The target is an Rrf2 family transcriptional regulator from Planctomycetota.

Target sequence: MIQRRGQDEMKISAKTEYGCVAMLELASQYGVGEPVRIRRIAERHRVPPRFLVQILLQLKGAGLVTSVRGAAGGYYLAKPPQEVSLGEVMEVVDGSFTGEGRSCSASPDSPAVKVLLQTWQEVGAVQRRMLDDISLADLARLVERAKLVERAEEQGE

Starting antibody Fv, with VH and VL each numbered sequentially: VH: EVQLVESGGGLVQPGGSLRLSCAASGFTFGLYDIHWVRQAPGKGLEWVAYIYSSLNLKSYADSVKGRFTISADTSKNTAYLQMNSLRAEDTAVYYCAREMLNSGGAFGYWGQGTLVTVSS VL: DIQMTQSPSSLSASVGDRVTITCRASQSIGDELAWYQQKPGKAPKLLIYSASTLQSGVPSRFSGSRSGTDFTLTISSLQPEDFATYYCQQNYVGTNPFTFGQGTKVEIK

Modelled complex:
């Protein structure tokens, strides 16, 4: 009998969470004109700085962020938020996230194993397509709506 | 095959109540904002309310605040509009609509509408 | 609140005519504007989103453009099926969402 724990939710590593949060912060600051500092992301979202340094280097290497050197330096998105998908970010931070290329330790010649691998591949492809359809711009709109609702509730409407 | 089907419209007296339903299919319900838009006879379109059910985010037009409540039952893929203290000016065809991803919030999908008549 | 001033309120045109409908936003909304077509007894249908992007399945005779806070829907050569009412809608997230223009009825001349 399957355990219900985690069956209804996607497994997301802490590193992947931090990468998505960092990218969303950069998306929210897109077009403001100033690079975003690592310390601001770390403090604002409670992300450990050592993970952030590693993640931002991966994202820069993939062409999703740009850095500026110096005391006034930081990071910003390399392209508009509507051109960056959630699936893209997750793949850069955790290349095996969608299950593409997954393997099975059991015999690859077994009909049962072949059926399972094909089924997992098909499910993973659907998942990846859904993630690729969600842009950072879509998520930024939702964040703004949540902030507006929260502000209205704090003010009594 | 995105589908939105409104129901629950009808004739109601001023001061009465009515609940509209928007049954959704063909998409993951919690990933999209669901809106209510109304159109009085011979008049233009008026946005009424939205819900983003996954985070219970809601907003209302000023004309309906305090009288209408939007809600959702994600297990049934259905959004609801509870309309209380109805007035003659609430008479309209009520549509539900869904936003389209990466469109700046455009309403790509609409139901057929349900008529609400508020009359003595 | 963002007001959308749509003009004209109605127009008469012949098949083959070029038709232009305008909306003006009371403040900057970027490209967060959509255009809809509505025929009597039917729900609205999305034509254009993000000011200028044509929705899938919409004929190429429809186009949208933006200049500052002025938005334009153009039908390059009016067809019999284009006689309808057209609405613009702002979708700007920064204020109270989703204001429609008053509508433009396009009628047979």
């Amino acid at each position: 009998m399957i355990q219900r724990r985690g069956q209804d939710e996607m497994k997301i590593s802490a590193k992947t969470e931090y990468g998505c949060v960092a990218m969303l912060e950069l998306a929210s600051q897109y077009g403001v004109g100033e690079p975003v500092r690592i310390r601001r992301i770390a403090e604002r979202h409670r992300v450990p700085p050592r993970f952030l340094v590693q993640i931002l280097l991966q994202l820069k290497g993939a062409g999703l962020v740009t850095s500026v050197r110096g005391a006034a330096g930081g990071y910003y998105l390399a392209k508009p938020p509507q051109e960056v998908s959630l699936g893209e970010v997750m793949e850069v931070v955790d290349g095996s996230f969608t299950g593409e290329g997954r393997s099975c330790s059991a015999s690859p010649d077994s009909p049962a194993v072949k059926v399972l691998l094909q089924t997992w591949q098909e499910v993973g492809a659907v998942q990846r397509r859904m993630l690729d359809d969600i842009s950072l711009a879509d998520l930024a709109r939702l964040v703004e709506r949540a902030k507006l609702v929260e502000r209205a509730e704090e003010q009594g409407e | 095959e995105v589908q939105l089907v409104e129901s629950g419209g009808g004739l109601v007296q001023p001061g009465g109540s009515l609940r509209l339903s928007c049954a959704a299919s063909g998409f993951t319900f919690g990933l999209y904002d669901i809106h209510w838009v109304r159109q009085a006879p011979g008049k233009g379109l008026e946005w009424v309310a939205y819900i983003y059910s996954s985070l219970n985010l809601k907003s209302y037009a000023d004309s309906v605040k305090g009288r209408f409540t939007i809600s959702a039952d994600t297990s049934k893929n259905t959004a609801y509009l509870q309309m209380n203290s109805l007035r003659a000016e609430d008479t309209a065809v009520y549509y539900c609509a869904r936003e389209m991803l990466n469109s700046g919030g455009a309403f790509g999908y609409w139901g057929q509408g349900t008529l609400v008549t508020v009359s003595s | 609140d963002i007001q959308m001033t749509q003009s004209p309120s109605s127009l008469s045109a012949s098949v083959g005519d070029r038709v232009t409908i305008t909306c003006r936003a009371s403040q900057s909304i970027g490209d967060e504007l959509a255009w809809y077509q509505q025929k009597p007894g039917k729900a609205p249908k999305l034509l254009i989103y993000s000011a200028s992007t044509l929705q899938s399945g919409v004929p190429s005779r429809f186009s949208g453009s933006r200049s500052g806070t002025d938005f334009t829907l153009t039908i390059s050569s009016l067809q019999p099926e284009d006689f309808a009412t057209y609405y613009c809608q702002q979708n700007y997230v920064g204020t109270n969402p989703f204001t429609f223009g008053q509508g433009t009825k396009v009628e047979i001349k």

All structures here are computed, and every change in binding reflects a model's prediction for that mutant's interface rather than a measurement.

In comparison to the starting design, the binder carrying VH G105→R shows a large predicted loss of affinity. G105, in CDR-H3, only grazes target R141, and with arginine there the model cannot place the antibody reliably. A long, positive side chain probably lacks room and is repelled by the target's arginine. The starting design remains the running best.

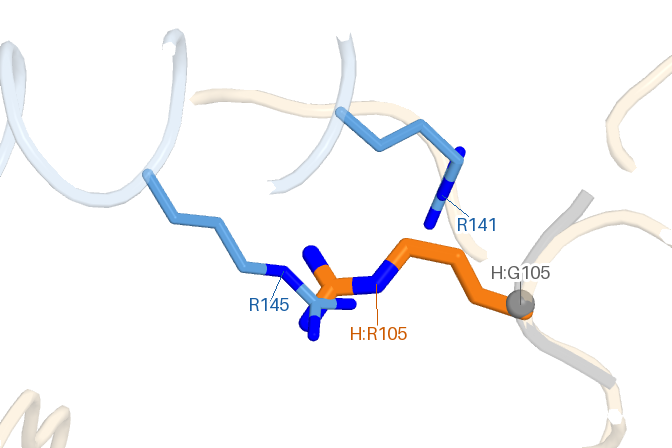
VH G105→R laid onto the earlier pose near target R141 and R145, with the old side chain gray, the new one orange and target residues blue. Here and below, any dashes link polar atoms that lie close in one sampled model; the text goes by what most predictions agree on, which may be fewer bonds.

VL E32→D gives a binder likely on par with the running best. The CDR-L1 glutamate forms a salt bridge with target R141, whereas aspartate, one methylene shorter, hardly reaches it. This bridge seems to contribute little on its own, and E32 stays.

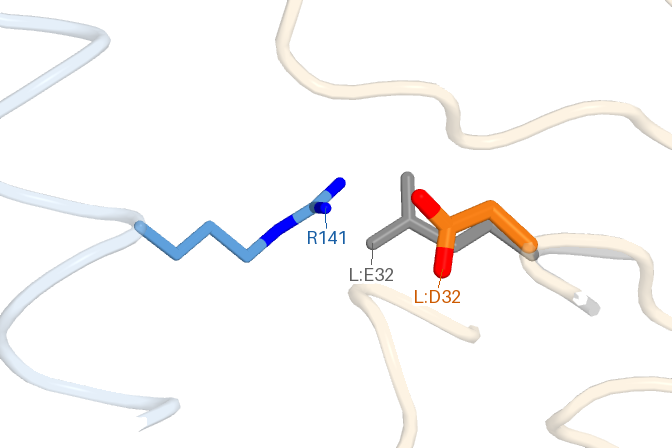
VL E32→D beside target R141.

Following VH G104→W, the complex is predicted to be much less stable. This CDR-H3 glycine lies lightly against target R141, and the tryptophan mutant has no dependable docked structure. As with its neighbor G105, the likely lesson is that a glycine with little contact need not mark an empty pocket: it may be what lets the loop approach so closely.

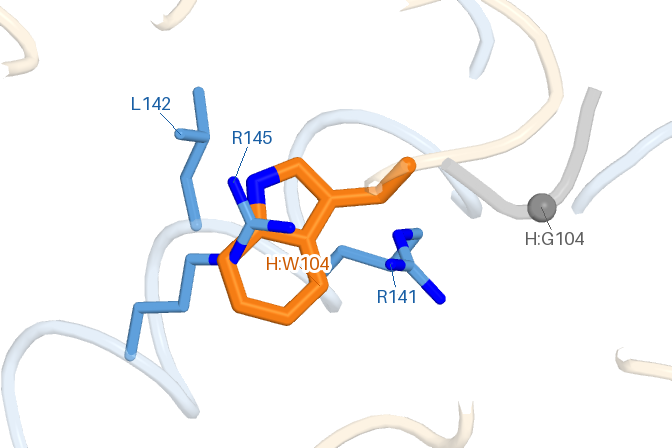
VH G104→W laid onto the earlier pose, with target R141, L142 and R145.

One would expect the VH L57→T mutant to bind far more weakly than the running best. L57, in CDR-H2, rests against A146 on a target helix; with threonine, the binding mode becomes uncertain. Threonine is shorter and more polar, so it presumably covers this nonpolar spot poorly. Leucine is retained.

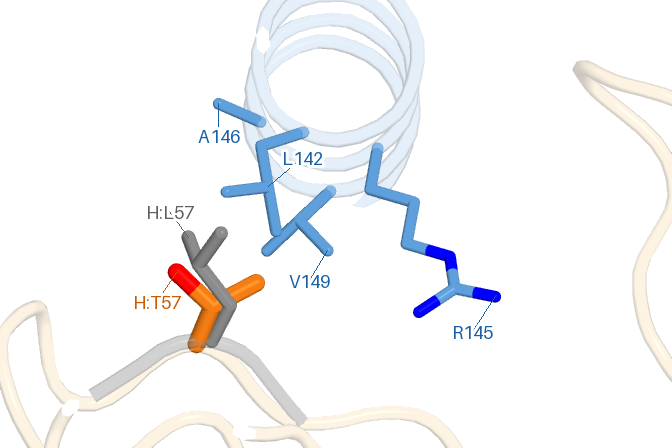
VH L57→T laid onto the earlier pose, with target L142, R145, A146 and V149.

The VH E99→P mutant's engagement with the target likely fades. E99, in CDR-H3, makes a salt bridge with target R145, and no trustworthy pose emerges once it is replaced. Proline both removes the charge and constrains the backbone, and either could be responsible. The running best is unchanged.

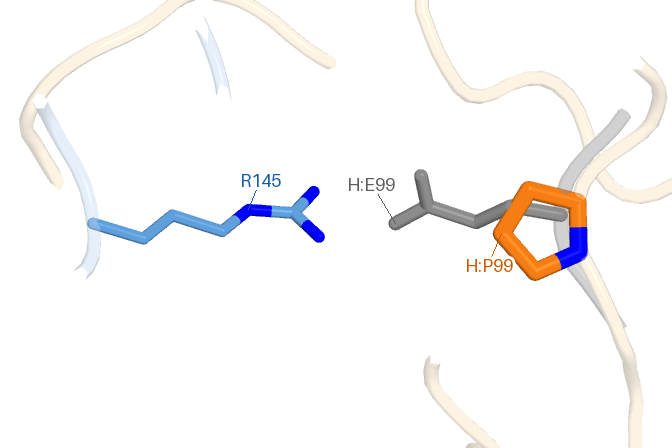
VH E99→P near target R145.

Against the running best, the binder carrying VL P97→K shows a predicted gain in affinity. Neither proline nor lysine at this CDR-L3 position keeps a steady contact with the target, so direct contacts do not explain the gain. Elsewhere, VH Y50 gains a hydrogen bond to target R145 while VH E99 loses its salt bridge to that residue, which may reflect an indirect adjustment of the loops. This mutant becomes the running best.

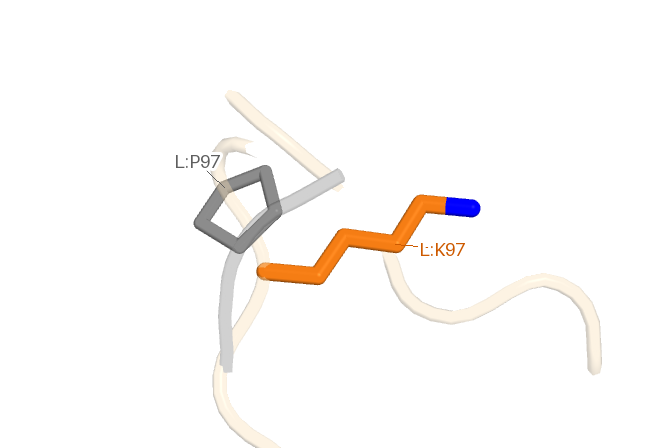
VL P97→K, with no target residue close enough to be drawn.

With VH Y52→N, we likely have a much poorer binder than the running best. The CDR-H2 tyrosine packs against target L142, while the asparagine mutant cannot be docked with confidence. A small amide is probably no substitute for an aromatic ring over a leucine, so Y52 stays.

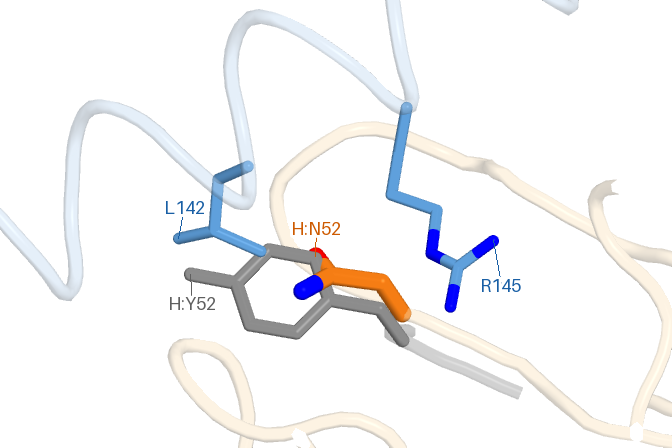
VH Y52→N with target L142 and R145.

After VH L101→R, the modelled complex is more stable. In CDR-H3, leucine lies against target D133, I134 and D138, a largely acidic patch, whereas arginine forms a salt bridge with D133. VH Y32 also gains a hydrogen bond to D133, and target R145 regains its bridge with VH E99 while losing the hydrogen bond from VH Y50. A positive side chain appears to suit this patch better than a hydrocarbon. R101 joins VL K97 in the running best.

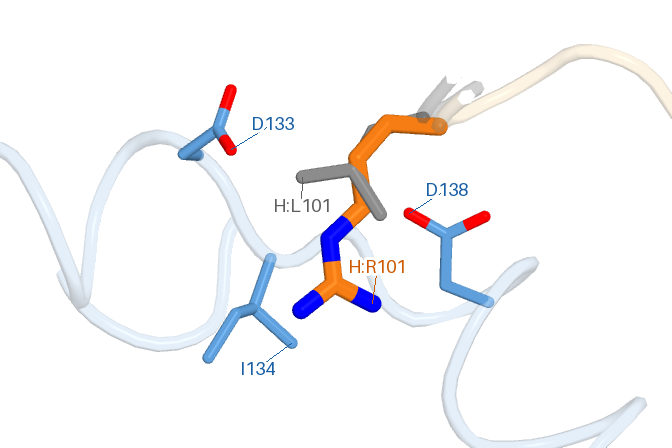
VH L101→R with target D133, I134 and D138.

We would expect VH L57→G to leave the antibody binding much more weakly than the running best. Leucine now touches both A146 and V149 of the target, and without its side chain the model finds no convincing complex. Together with the threonine result, this suggests that the position needs enough nonpolar bulk to reach the helix.

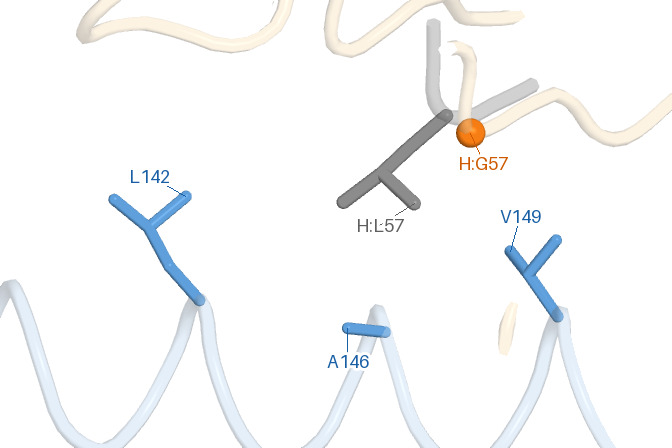
VH L57→G with target L142, A146 and V149.

With VH N102→M, engagement with the target likely falls off sharply. This CDR-H3 asparagine packs against target Q82 and hydrogen-bonds to the Q82 backbone and to S135, while its own backbone bonds to D138. Methionine keeps that backbone bond but merely rests on target D133 and S135, and the salt bridges of VH E99 and R101 disappear. The amide seems to anchor the loop in a way that a nonpolar chain cannot, so N102 is kept.

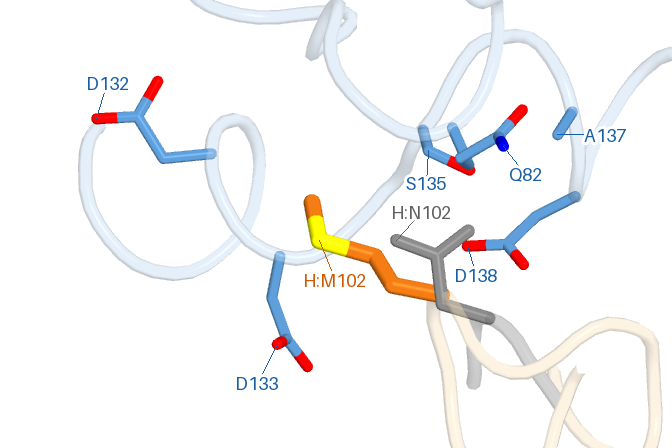
VH N102→M with target Q82, D132, D133, S135, A137 and D138.

Relative to the running best, the binder carrying VL V93→D shows a large predicted drop in affinity. The CDR-L3 valine packs against target R141 and E144. Aspartate still touches R141 and even forms a salt bridge with it, but the contact with E144 goes, as does the bridge from VH E99 to target R145. Repulsion from E144 and the cost of burying a charge plausibly outweigh the new pairing. Valine stays.

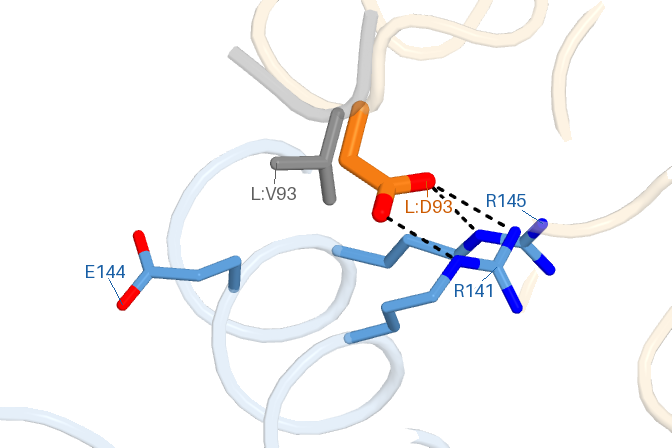
VL V93→D with target R141, E144 and R145.

VL T95→I yields a binder that is probably level with the running best. Threonine and isoleucine alike only brush target L148 from CDR-L3. Added hydrophobicity apparently earns nothing without closer packing, and the replacement is not carried forward.

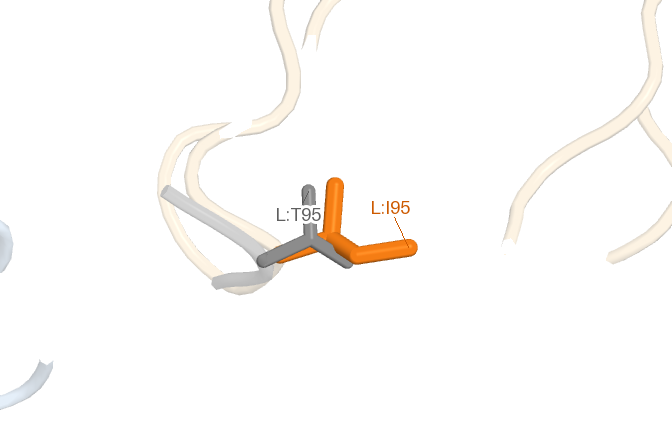
VL T95→I, with no target residue near enough to be shown.

Following VH D33→W, the complex is computed to be more stable. The CDR-H1 aspartate forms a salt bridge with target R145; tryptophan gives this up and packs against both L142 and R145. An indole can cover a leucine and lie along an arginine, which is probably worth more here, especially as VH E99 still pairs with the charge. This mutant becomes the running best.

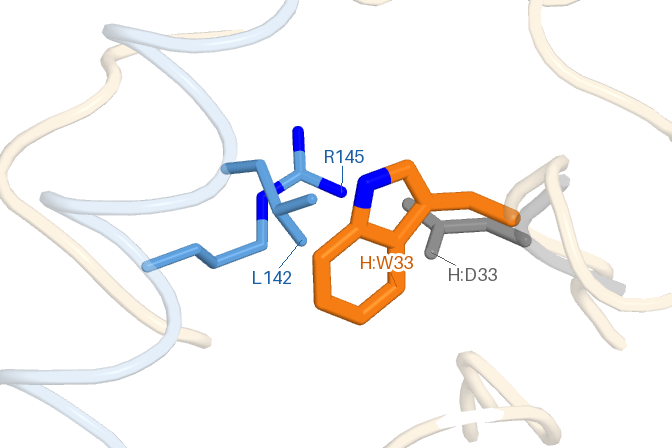
VH D33→W with target L142 and R145.

One would expect the VL F98→S mutant to bind about as tightly as the running best. The CDR-L3 phenylalanine packs against target R145, while serine makes no lasting contact. VL N91 gains a hydrogen bond to R145, and VH G104 loses its backbone hydrogen bond to target R141. These changes may roughly cancel, and F98 is retained.

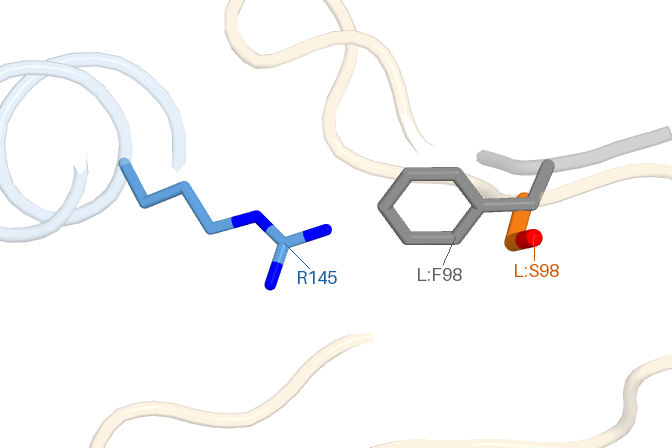
VL F98→S near target R145.

The best design overall carries VH D33→W/L101→R and VL P97→K. Its interface is modelled with confidence, and it is predicted to bind far better than the starting design.

Final sequence: VH: EVQLVESGGGLVQPGGSLRLSCAASGFTFGLYWIHWVRQAPGKGLEWVAYIYSSLNLKSYADSVKGRFTISADTSKNTAYLQMNSLRAEDTAVYYCAREMRNSGGAFGYWGQGTLVTVSS VL: DIQMTQSPSSLSASVGDRVTITCRASQSIGDELAWYQQKPGKAPKLLIYSASTLQSGVPSRFSGSRSGTDFTLTISSLQPEDFATYYCQQNYVGTNKFTFGQGTKVEIK

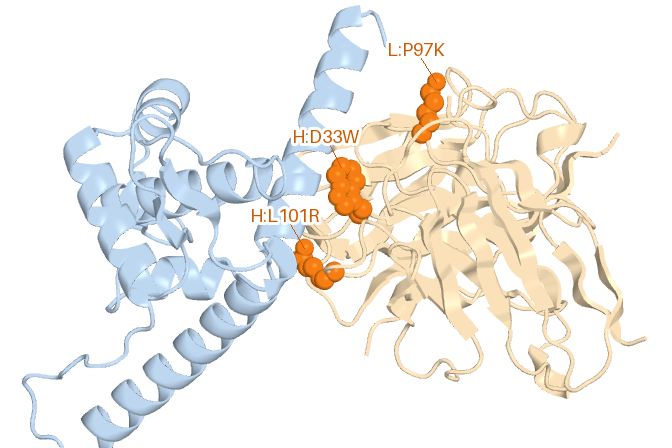
The whole final complex, with the target pale blue, the binder pale orange and the side chains that differ from the start as orange spheres.

For this target, the predictions favor nonpolar and aromatic cover over the helical face bearing L142, R145, A146 and V149: tryptophan at VH 33, tyrosine at VH 52 and leucine at VH 57, with VH E99 supplying a countercharge for R145. Around target D133, S135 and Q82 they favor polar partners, namely a positive side chain at VH 101 and a hydrogen-bonding amide at VH 102. Near target R141, they favor glycines at VH 104 and 105 and a small nonpolar residue at VL 93. Lysine is preferred to proline at VL 97 for reasons that remain unclear, while VL 32, 95 and 98 tolerate the replacements tried.

The predictions argue against bulk at those CDR-H3 glycines, proline at VH 99, smaller side chains at VH 52 or 57, loss of the amide at VH 102, and an acid at VL 93 beside target E144.